# Tuning a minibinder against an ArsR family regulator

The target is an ArsR family transcriptional regulator from Halobacteria, or possibly one domain of it: MDSWTEGLSTRERVRKIALTLTRPRSVNWIKNEADVASWDTTKDELERLVEYGQLKRVEDDSGIETQYRYGPDYRRRYLDRVEELAAEHTKDELRNEVAEIQEQIEAWQDTYGVNSLNELEESVTDADLSSDEIRERNTVIRRWERSQETKRLVDHALSLYDDLESVTGPESDPRPSEAAQ

The starting design is a 68-residue minibinder: MTPKERLKAFFERKFGADSIAYQIIANKPDFNYPENVEAFSPNFKDKRLFLVYKKLYRQFLEEEKAAQ

Predicted starting complex, target first:
């Protein structure tokens, strides 16, 4: 038993492993990773997580329980993150984050002379680039992809604010003059 | 139509099927569908969101009664 399991119940260990999954895994795989002896206990907790909407059971056509795989519910997790951003931040903070992300993207466009991420990706095949220059561009490509994903999440959180305010919020709220939406 | 389907239709009418507000309620697994708004108890982490959705649920129930 390694140190990460200290003080955790069997259910807590299964839950910790299951909620960090990035792809479907069998009950046995999860059981072994969680250092749990019982297949039945592991399966019962996984089915609870499916019931609570935290996991999806990935069907294997056989219907055989030992073949079941469990993976993340990506739609639910995405929507949970949108809800969390809206709960943890003000509308102005989210607007500022969108603006900062867009400024960073524009700075990369200027630095590399490209109009899009796809153009930057294509540029790494340039025979004139050194190994260090290629490595740098690949680093920027990864950061740019992440920045775009973050912007989508933040835009959706702003959309949630706008939707809910339009039908339920007090009409006396001062409208920010800088709001473009 | 089930109560779930009618509630989703209400949100679709108010916000559109592509709205985040609709998608959140359509995919929230812990919604109950009580006849009394005070028993409405979806699990939102943010009290502000919970109160807004409860107010919307009250409006849904009012529209259901008016349609009878």
């Amino acid at each position: 038993m390694d140190s990460w399991t200290e003080g955790l119940s069997t259910r807590e260990r299964v839950r910790k492993i299951a909620l960090t999954l990035t792809r479907p895994r069998s009950v046995n795989w999860i059981k072994n990773e969680a250092d749990v002896a019982s297949w039945d206990t592991t399966k019962d907790e996984l089915e609870r997580l499916v019931e609570y909407g935290q996991l999806k059971r990935v069907e294997d056509d056989s219907g055989i329980e030992t073949q079941y795989r469990y993976g993340p519910d990506y739609r639910r997790r995405y929507l949970d993150r949108v809800e969390e951003l809206a709960a943890e931040h003000t509308k102005d903070e989210l607007r500022n984050e969108v603006a900062e992300i867009q400024e960073q993207i524009e700075a990369w466009q200027d630095t590399y002379g490209v109009n899009s991420l796809n153009e930057l990706e294509e540029s790494v095949t340039d025979a004139d680039l050194s190994s260090d220059e290629i490595r740098e561009r690949n680093t920027v490509i990864r950061r740019w992809e992440r920045s775009q994903e973050t912007k989508r999440l933040v835009d959706h959180a702003l959309s949630l604010y706008d939707d809910l305010e339009s039908v339920t919020g007090p009409e006396s709220d001062p409208r920010p003059s800088e709001a473009a939406q | 139509m089930t109560p779930k389907e009618r509630l989703k239709a209400f949100f679709e009418r108010k916000f559109g099927a592509d709205s985040i507000a609709y998608q959140i309620i359509a995919n929230k697994p812990d919604f109950n569908y009580p006849e009394n708004v005070e028993a409405f108890s979806p699990n939102f982490k943010d009290k502000r969101l919970f109160l807004v959705y409860k107010k919307l649920y009250r409006q849904f129930l009012e529209e259901e009664k008016a349609a009878q």

The site is mostly helical. The target's Leu79, Leu160, Leu164 and Val167 offer a hydrophobic surface, accompanied by acidic Glu83 and Asp163, basic Arg75 and Arg76, and aromatic Tyr52. The binder meets them mainly with its second and fourth helices.

Every structure and binding outcome here is computed, and none comes from an experiment. Each mutant is built on and compared with the baseline, the best design up to that point.

## 1. What does Pro29Gln do?

Prediction: Pro29Gln ranks worse, and the starting design stays the baseline. In helix 2, the binder's Pro29 rests against the target's Tyr52, Gly53 and Arg76. Glutamine keeps only Gly53, adding a hydrogen bond to its backbone. That bond evidently does not offset whatever the replacement costs.

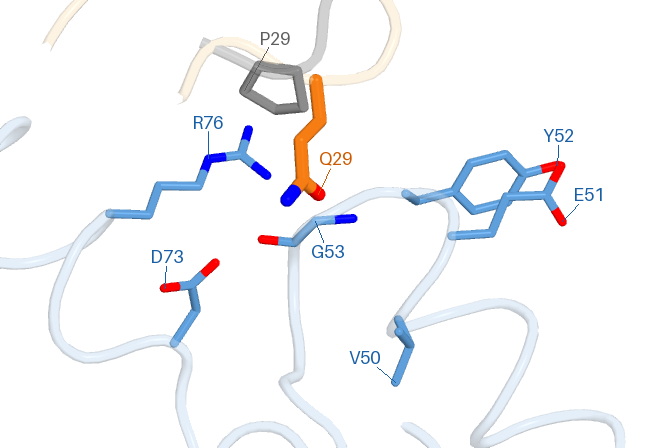
Pro29Gln, with the old side chain in gray, the new one in orange, and target residues including Tyr52, Gly53 and Arg76 in blue. The close-ups each come from a single predicted structure, whose polar contacts are dashed; the text counts only contacts that most of the models share.

## 2. How does Pro29Met fare?

Prediction: Pro29Met ranks far better and becomes the baseline. Methionine gives up proline's contacts and finds no stable partner of its own. Elsewhere, the binder's Ser19 gains a hydrogen bond to target Asp163, while its Ile20 and Ile24 settle against target Ser159 and Leu79.

The benefit may be indirect, through a better-seated helix 2. Removing proline cannot be the whole explanation, since glutamine removes it too.

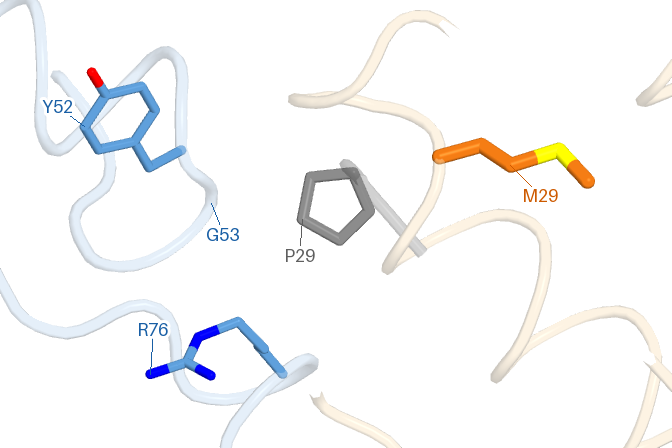
Pro29Met beside the target's Tyr52, Gly53 and Arg76.

## 3. What happens with Asn43Ser + Asp46Asn?

Prediction: Asn43Ser + Asp46Asn has a strongly negative predicted effect and is dropped. The binder's Asn43, in helix 3, has no lasting contact with the target. Its loop residue Asp46 lies against target Glu83 and Ala87, with a backbone hydrogen bond to Glu83. The mutant cannot be placed reliably on the target, so there are no new contacts to explain the drop or divide the blame.

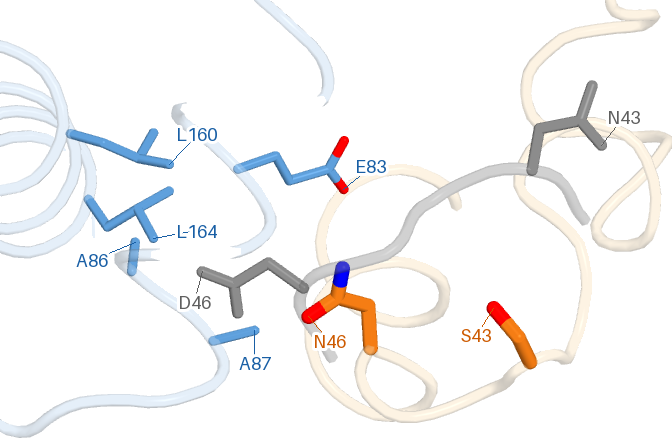
Asn43Ser + Asp46Asn laid onto the baseline pose, near target residues including Glu83 and Ala87.

## 4. Where does Phe15Trp + Phe31Leu rank?

Prediction: Phe15Trp + Phe31Leu ranks far worse, so the baseline stands. The binder's Phe15, in helix 1, sits against target Asp163 and Val167, whereas the larger tryptophan only grazes Asp163. In helix 2, Phe31 meets target Tyr52 and Gly53, and leucine holds neither.

The binder shifts, its Ile20 leaving target Ser159 and Leu160 and its Lys45 losing a salt bridge to target Glu84. Either phenylalanine could matter for its shape, but this pair does not separate them.

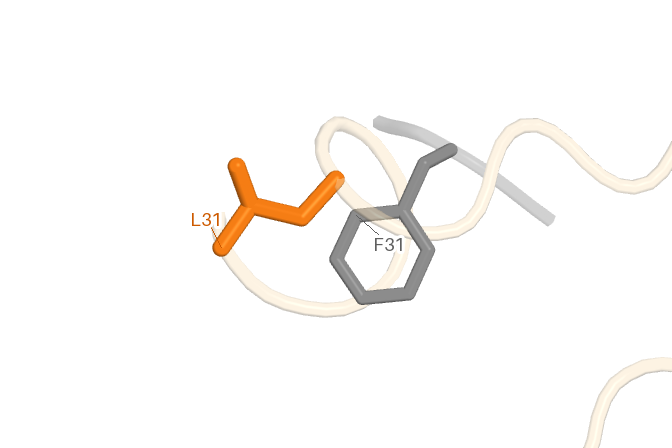
Phe31Leu, with the old binder laid onto the new pose and no target residue close enough to draw.

## 5. What does Asp46Asn do alone?

Prediction: With Asp46Asn, computed binding goes sharply down, and the mutant is set aside. Asparagine is about the size of aspartate but lacks its charge. The baseline's loop meets target Glu83 and Ala87 at this position, while the mutant has no trustworthy bound arrangement. This replacement is enough to upset the present baseline, though the contacts do not reveal why.

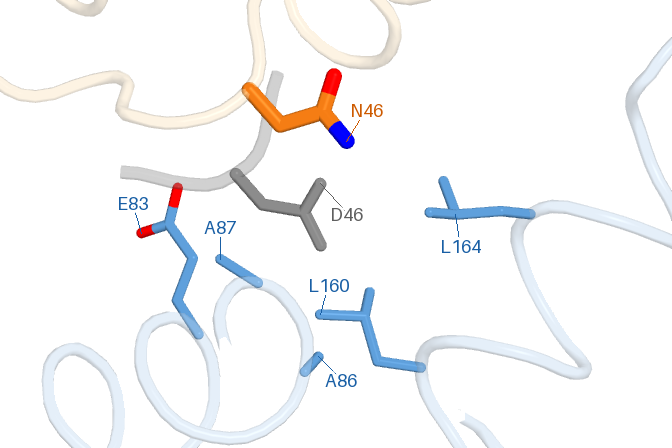
Asp46Asn laid onto the baseline pose, with target residues including Glu83, Ala86 and Ala87.

## 6. How does Leu49Arg + Lys55Tyr compare?

Prediction: The predicted effect of Leu49Arg + Lys55Tyr is strongly negative, and neither is kept. Both positions are in binder helix 4, where Leu49 presses on target Glu83 and Leu164, and Lys55 just brushes target Gly169. No dependable placement emerges for the mutant. Putting a charge against the target's hydrophobic Leu164 is a plausible cost, even with Glu83 nearby, but the tyrosine may also contribute.

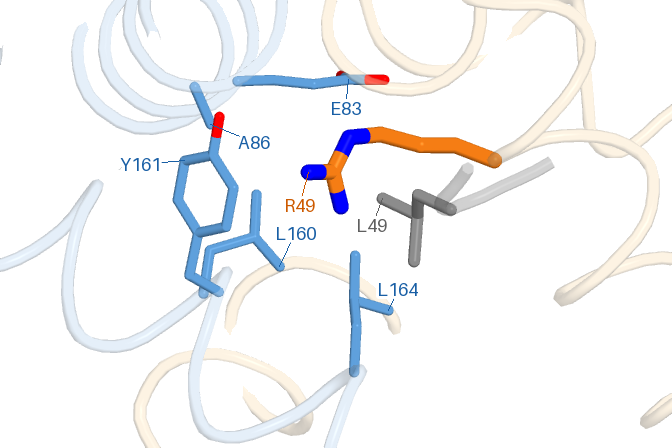
Leu49Arg laid onto the baseline pose, among target residues including Glu83, Leu160 and Leu164.

## 7. What comes of Asn27Ala + Asn43Ser?

Prediction: Asn27Ala + Asn43Ser ranks better, and both join Pro29Met in the baseline. In helix 2, the binder's Asn27 leans on target Arg76 and Leu79, which the smaller alanine scarcely reaches. Position 43 has no stable target contact before or after, while binder Val52 gains one with target Val167.

Alanine generally suits a helix better than asparagine, which may help, but neither replacement can take the credit alone.

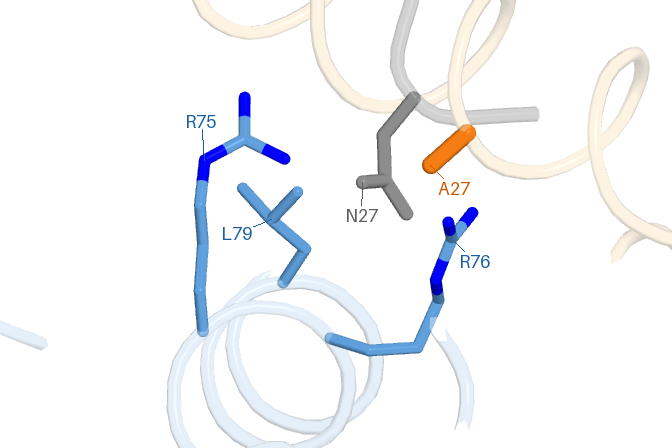
Asn27Ala next to the target's Arg75, Arg76 and Leu79.

## 8. What is the effect of Phe31Met + Lys47Tyr?

Prediction: Phe31Met + Lys47Tyr sends computed binding far down and is discarded. Methionine preserves binder Phe31's contact with target Tyr52. In helix 4, Lys47 skims target Ser177 and Gln181, and tyrosine has no consistent partner.

The binder moves, separating its Ile24 from target Glu83 and its Arg48 from target Leu164. The local changes look too small to explain the result, so this wider movement may matter more.

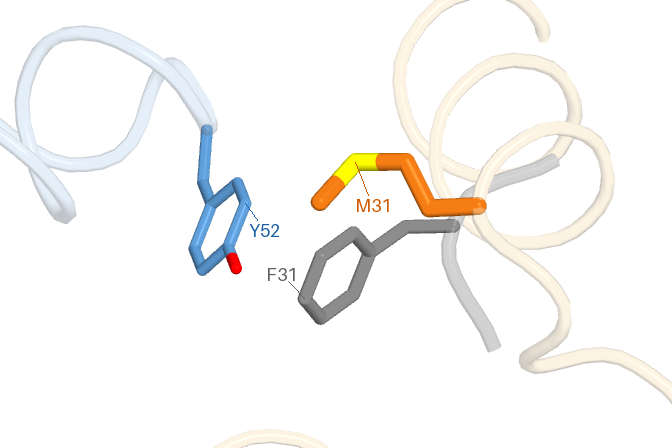
Phe31Met near target Tyr52, with the old binder laid onto the new pose.

## 9. How does Asp30Phe fare?

Prediction: Asp30Phe ranks worse and is not carried forward. In helix 2, the binder's Asp30 makes glancing contact with target Arg76, while phenylalanine makes equally faint contact with target Tyr52. Binder Lys28 gains a salt bridge to target Asp80. Losing a negative charge near arginine, and leaving a hydrophobic ring with little to cover it, may outweigh that gain.

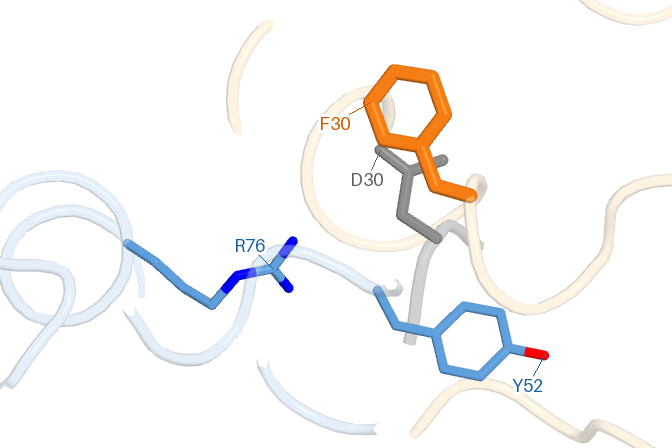
Asp30Phe with the target's Tyr52 and Arg76.

## 10. What does Ala27Met do?

Prediction: Ala27Met leaves computed binding about level, so alanine stays. The longer side chain turns light contact with target Arg76 and Leu79 into fuller packing, but binder Ile20 loses touch with target Ser159. These changes may cancel, or extra packing at position 27 may simply be worth little.

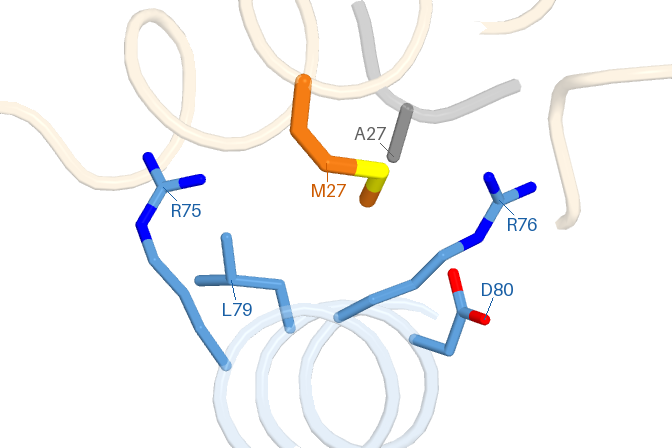
Ala27Met alongside the target's Arg75, Arg76, Leu79 and Asp80.

## 11. What does Asp46Asn do on the current baseline?

Prediction: Asp46Asn ranks about the same, and the baseline keeps aspartate. Asparagine retains the backbone hydrogen bond to target Glu83 and the packing against Glu83 and Ala87. Binder Arg48 changes partners, giving up its bond to target Ala86 and its packing on Tyr161. It gains hydrogen bonds to target Thr168 and the Gly169 backbone, plus a salt bridge to Glu171.

The same replacement is very costly in mutants 3 and 5, and mutant 3 differs from this one only at position 27. The need for aspartate therefore seems to depend on the rest of the binder.

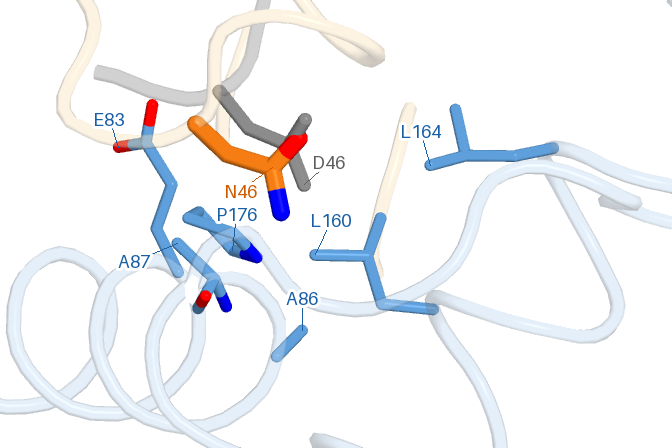
Asp46Asn with target residues including Glu83, Ala87 and Pro176.

## 12. Where does Lys28Glu rank?

Prediction: Lys28Glu ranks far worse and is rejected. From helix 2, the binder's Lys28 forms a salt bridge with target Glu83. Glutamate pairs with target Arg75 instead, and the binder is displaced. Its Ser19, Phe31 and Leu56 lose their contacts with target Asp163, Tyr52 and Val167, respectively. Repulsion from Glu83 is a likely trigger, and the new salt bridge apparently cannot repay losses across the interface.

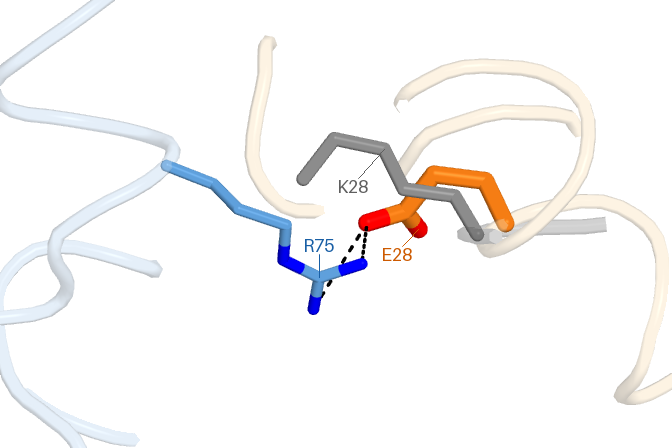
Lys28Glu and target Arg75, with the old binder laid onto the new pose.

## 13. What happens with Arg48Ile?

Prediction: Computed binding goes steeply down with Arg48Ile, leaving the baseline in place. In helix 4, the binder's Arg48 hydrogen-bonds to the target's Ala86 backbone and Tyr161, and lies along Tyr161 and Leu164. Isoleucine touches target Leu164 and Pro174, but its side chain cannot form hydrogen bonds.

The pose changes, bringing binder Lys28 and Lys47 to target Asp80 and Glu83. Meanwhile, binder Phe31 leaves target Tyr52, and binder Lys45 loses its contact with Asp80 and its backbone bond to Glu83. Arginine's polar tip probably helps hold the binder in position.

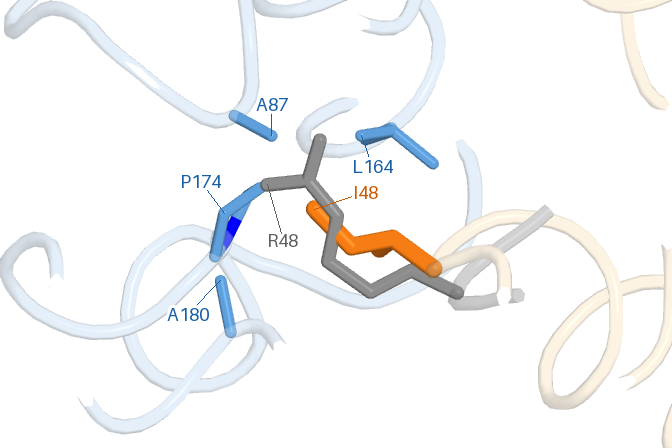
Arg48Ile near target residues including Leu164 and Pro174, with the old binder laid onto the new pose.

## 14. How does Arg48Trp compare?

Prediction: Arg48Trp has a negative predicted effect, so arginine remains. Tryptophan spreads across the target's Tyr161, Leu164, Glu165, Asp173 and Pro174, and swaps arginine's hydrogen bonds for a bond to Thr168. The binder shifts again, and its Lys45 comes away from target Asp80 and Glu83. Greater reach and a hydrogen bond donor may explain why tryptophan costs less than isoleucine.

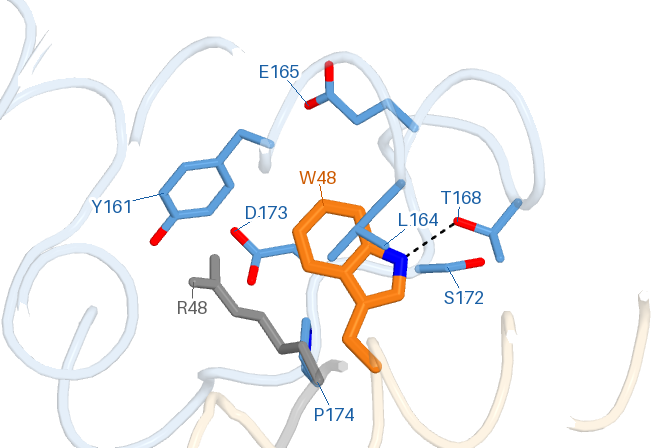
Arg48Trp among target residues including Tyr161, Leu164, Thr168 and Pro174.

## 15. What comes of Phe44Leu + Leu56Lys?

Prediction: Phe44Leu + Leu56Lys ranks far worse and is not adopted. The binder's Phe44, in a loop, only brushes target Glu83, while Leu56 in helix 4 rests on target Val167. The mutant's position on the target is too uncertain to read contacts from. Lysine may be a poor partner for valine, or Phe44 may support the binder's own fold, and the two effects cannot be told apart.

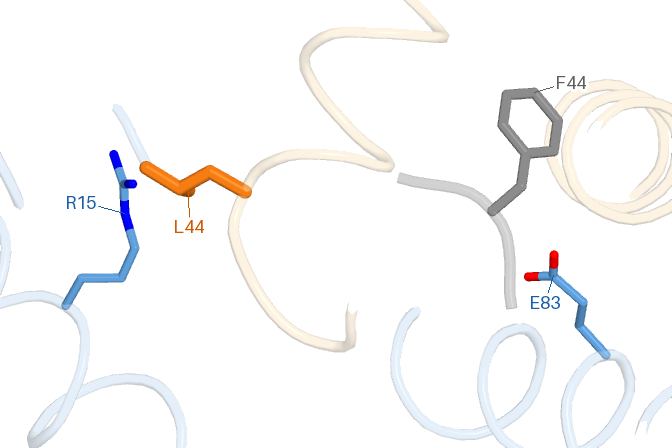
Phe44Leu laid onto the baseline pose, with the target's Arg15 and Glu83.

## The best design

Mutant 7, carrying Asn27Ala + Pro29Met + Asn43Ser, is the best overall. It ranks far better than the start, and its interface is predicted with confidence.

Its sequence is: MTPKERLKAFFERKFGADSIAYQIIAAKMDFNYPENVEAFSPSFKDKRLFLVYKKLYRQFLEEEKAAQ

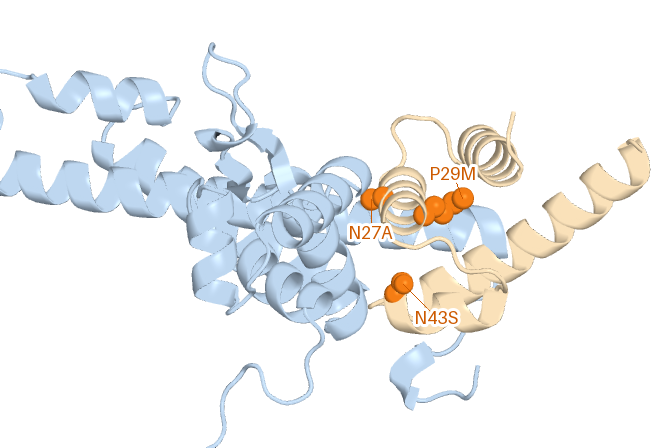
The final complex, with the target in pale blue, the binder in pale orange, and the side chains from Asn27Ala + Pro29Met + Asn43Ser as orange spheres.

## What this target wants from a binder

The predictions favor hydrophobic side chains over the target's Leu79, Leu160, Leu164 and Val167, supplied by the binder's Phe15, Ile20, Ile24, Leu49, Val52 and Leu56, with Phe31 against target Tyr52. Support for these comes from modelled contacts and paired replacements, so their individual worth is uncertain.

Polar contacts appear to position that surface. Binder residues 19 to 21 hydrogen-bond to target Asp163, and loop residues 45 and 46 make backbone bonds to target Glu83. The clearest preferences are for lysine at binder position 28, facing Glu83, and arginine at 48, combining packing with bonds to target Ala86 and Tyr161. Methionine is favored at 29 despite having no stable target contact, while 27 accepts alanine or methionine.

The predictions argue against reversing the charge at 28, trading arginine for a hydrophobic residue at 48, and placing glutamine at 29 or phenylalanine at 30. Charges at 49 and 56 are suspect, and asparagine at 46 is tolerated only in the design carrying Ala27. A new local contact is best judged together with what happens across the rest of the interface, since every mutant seen to shift the binder ranks worse.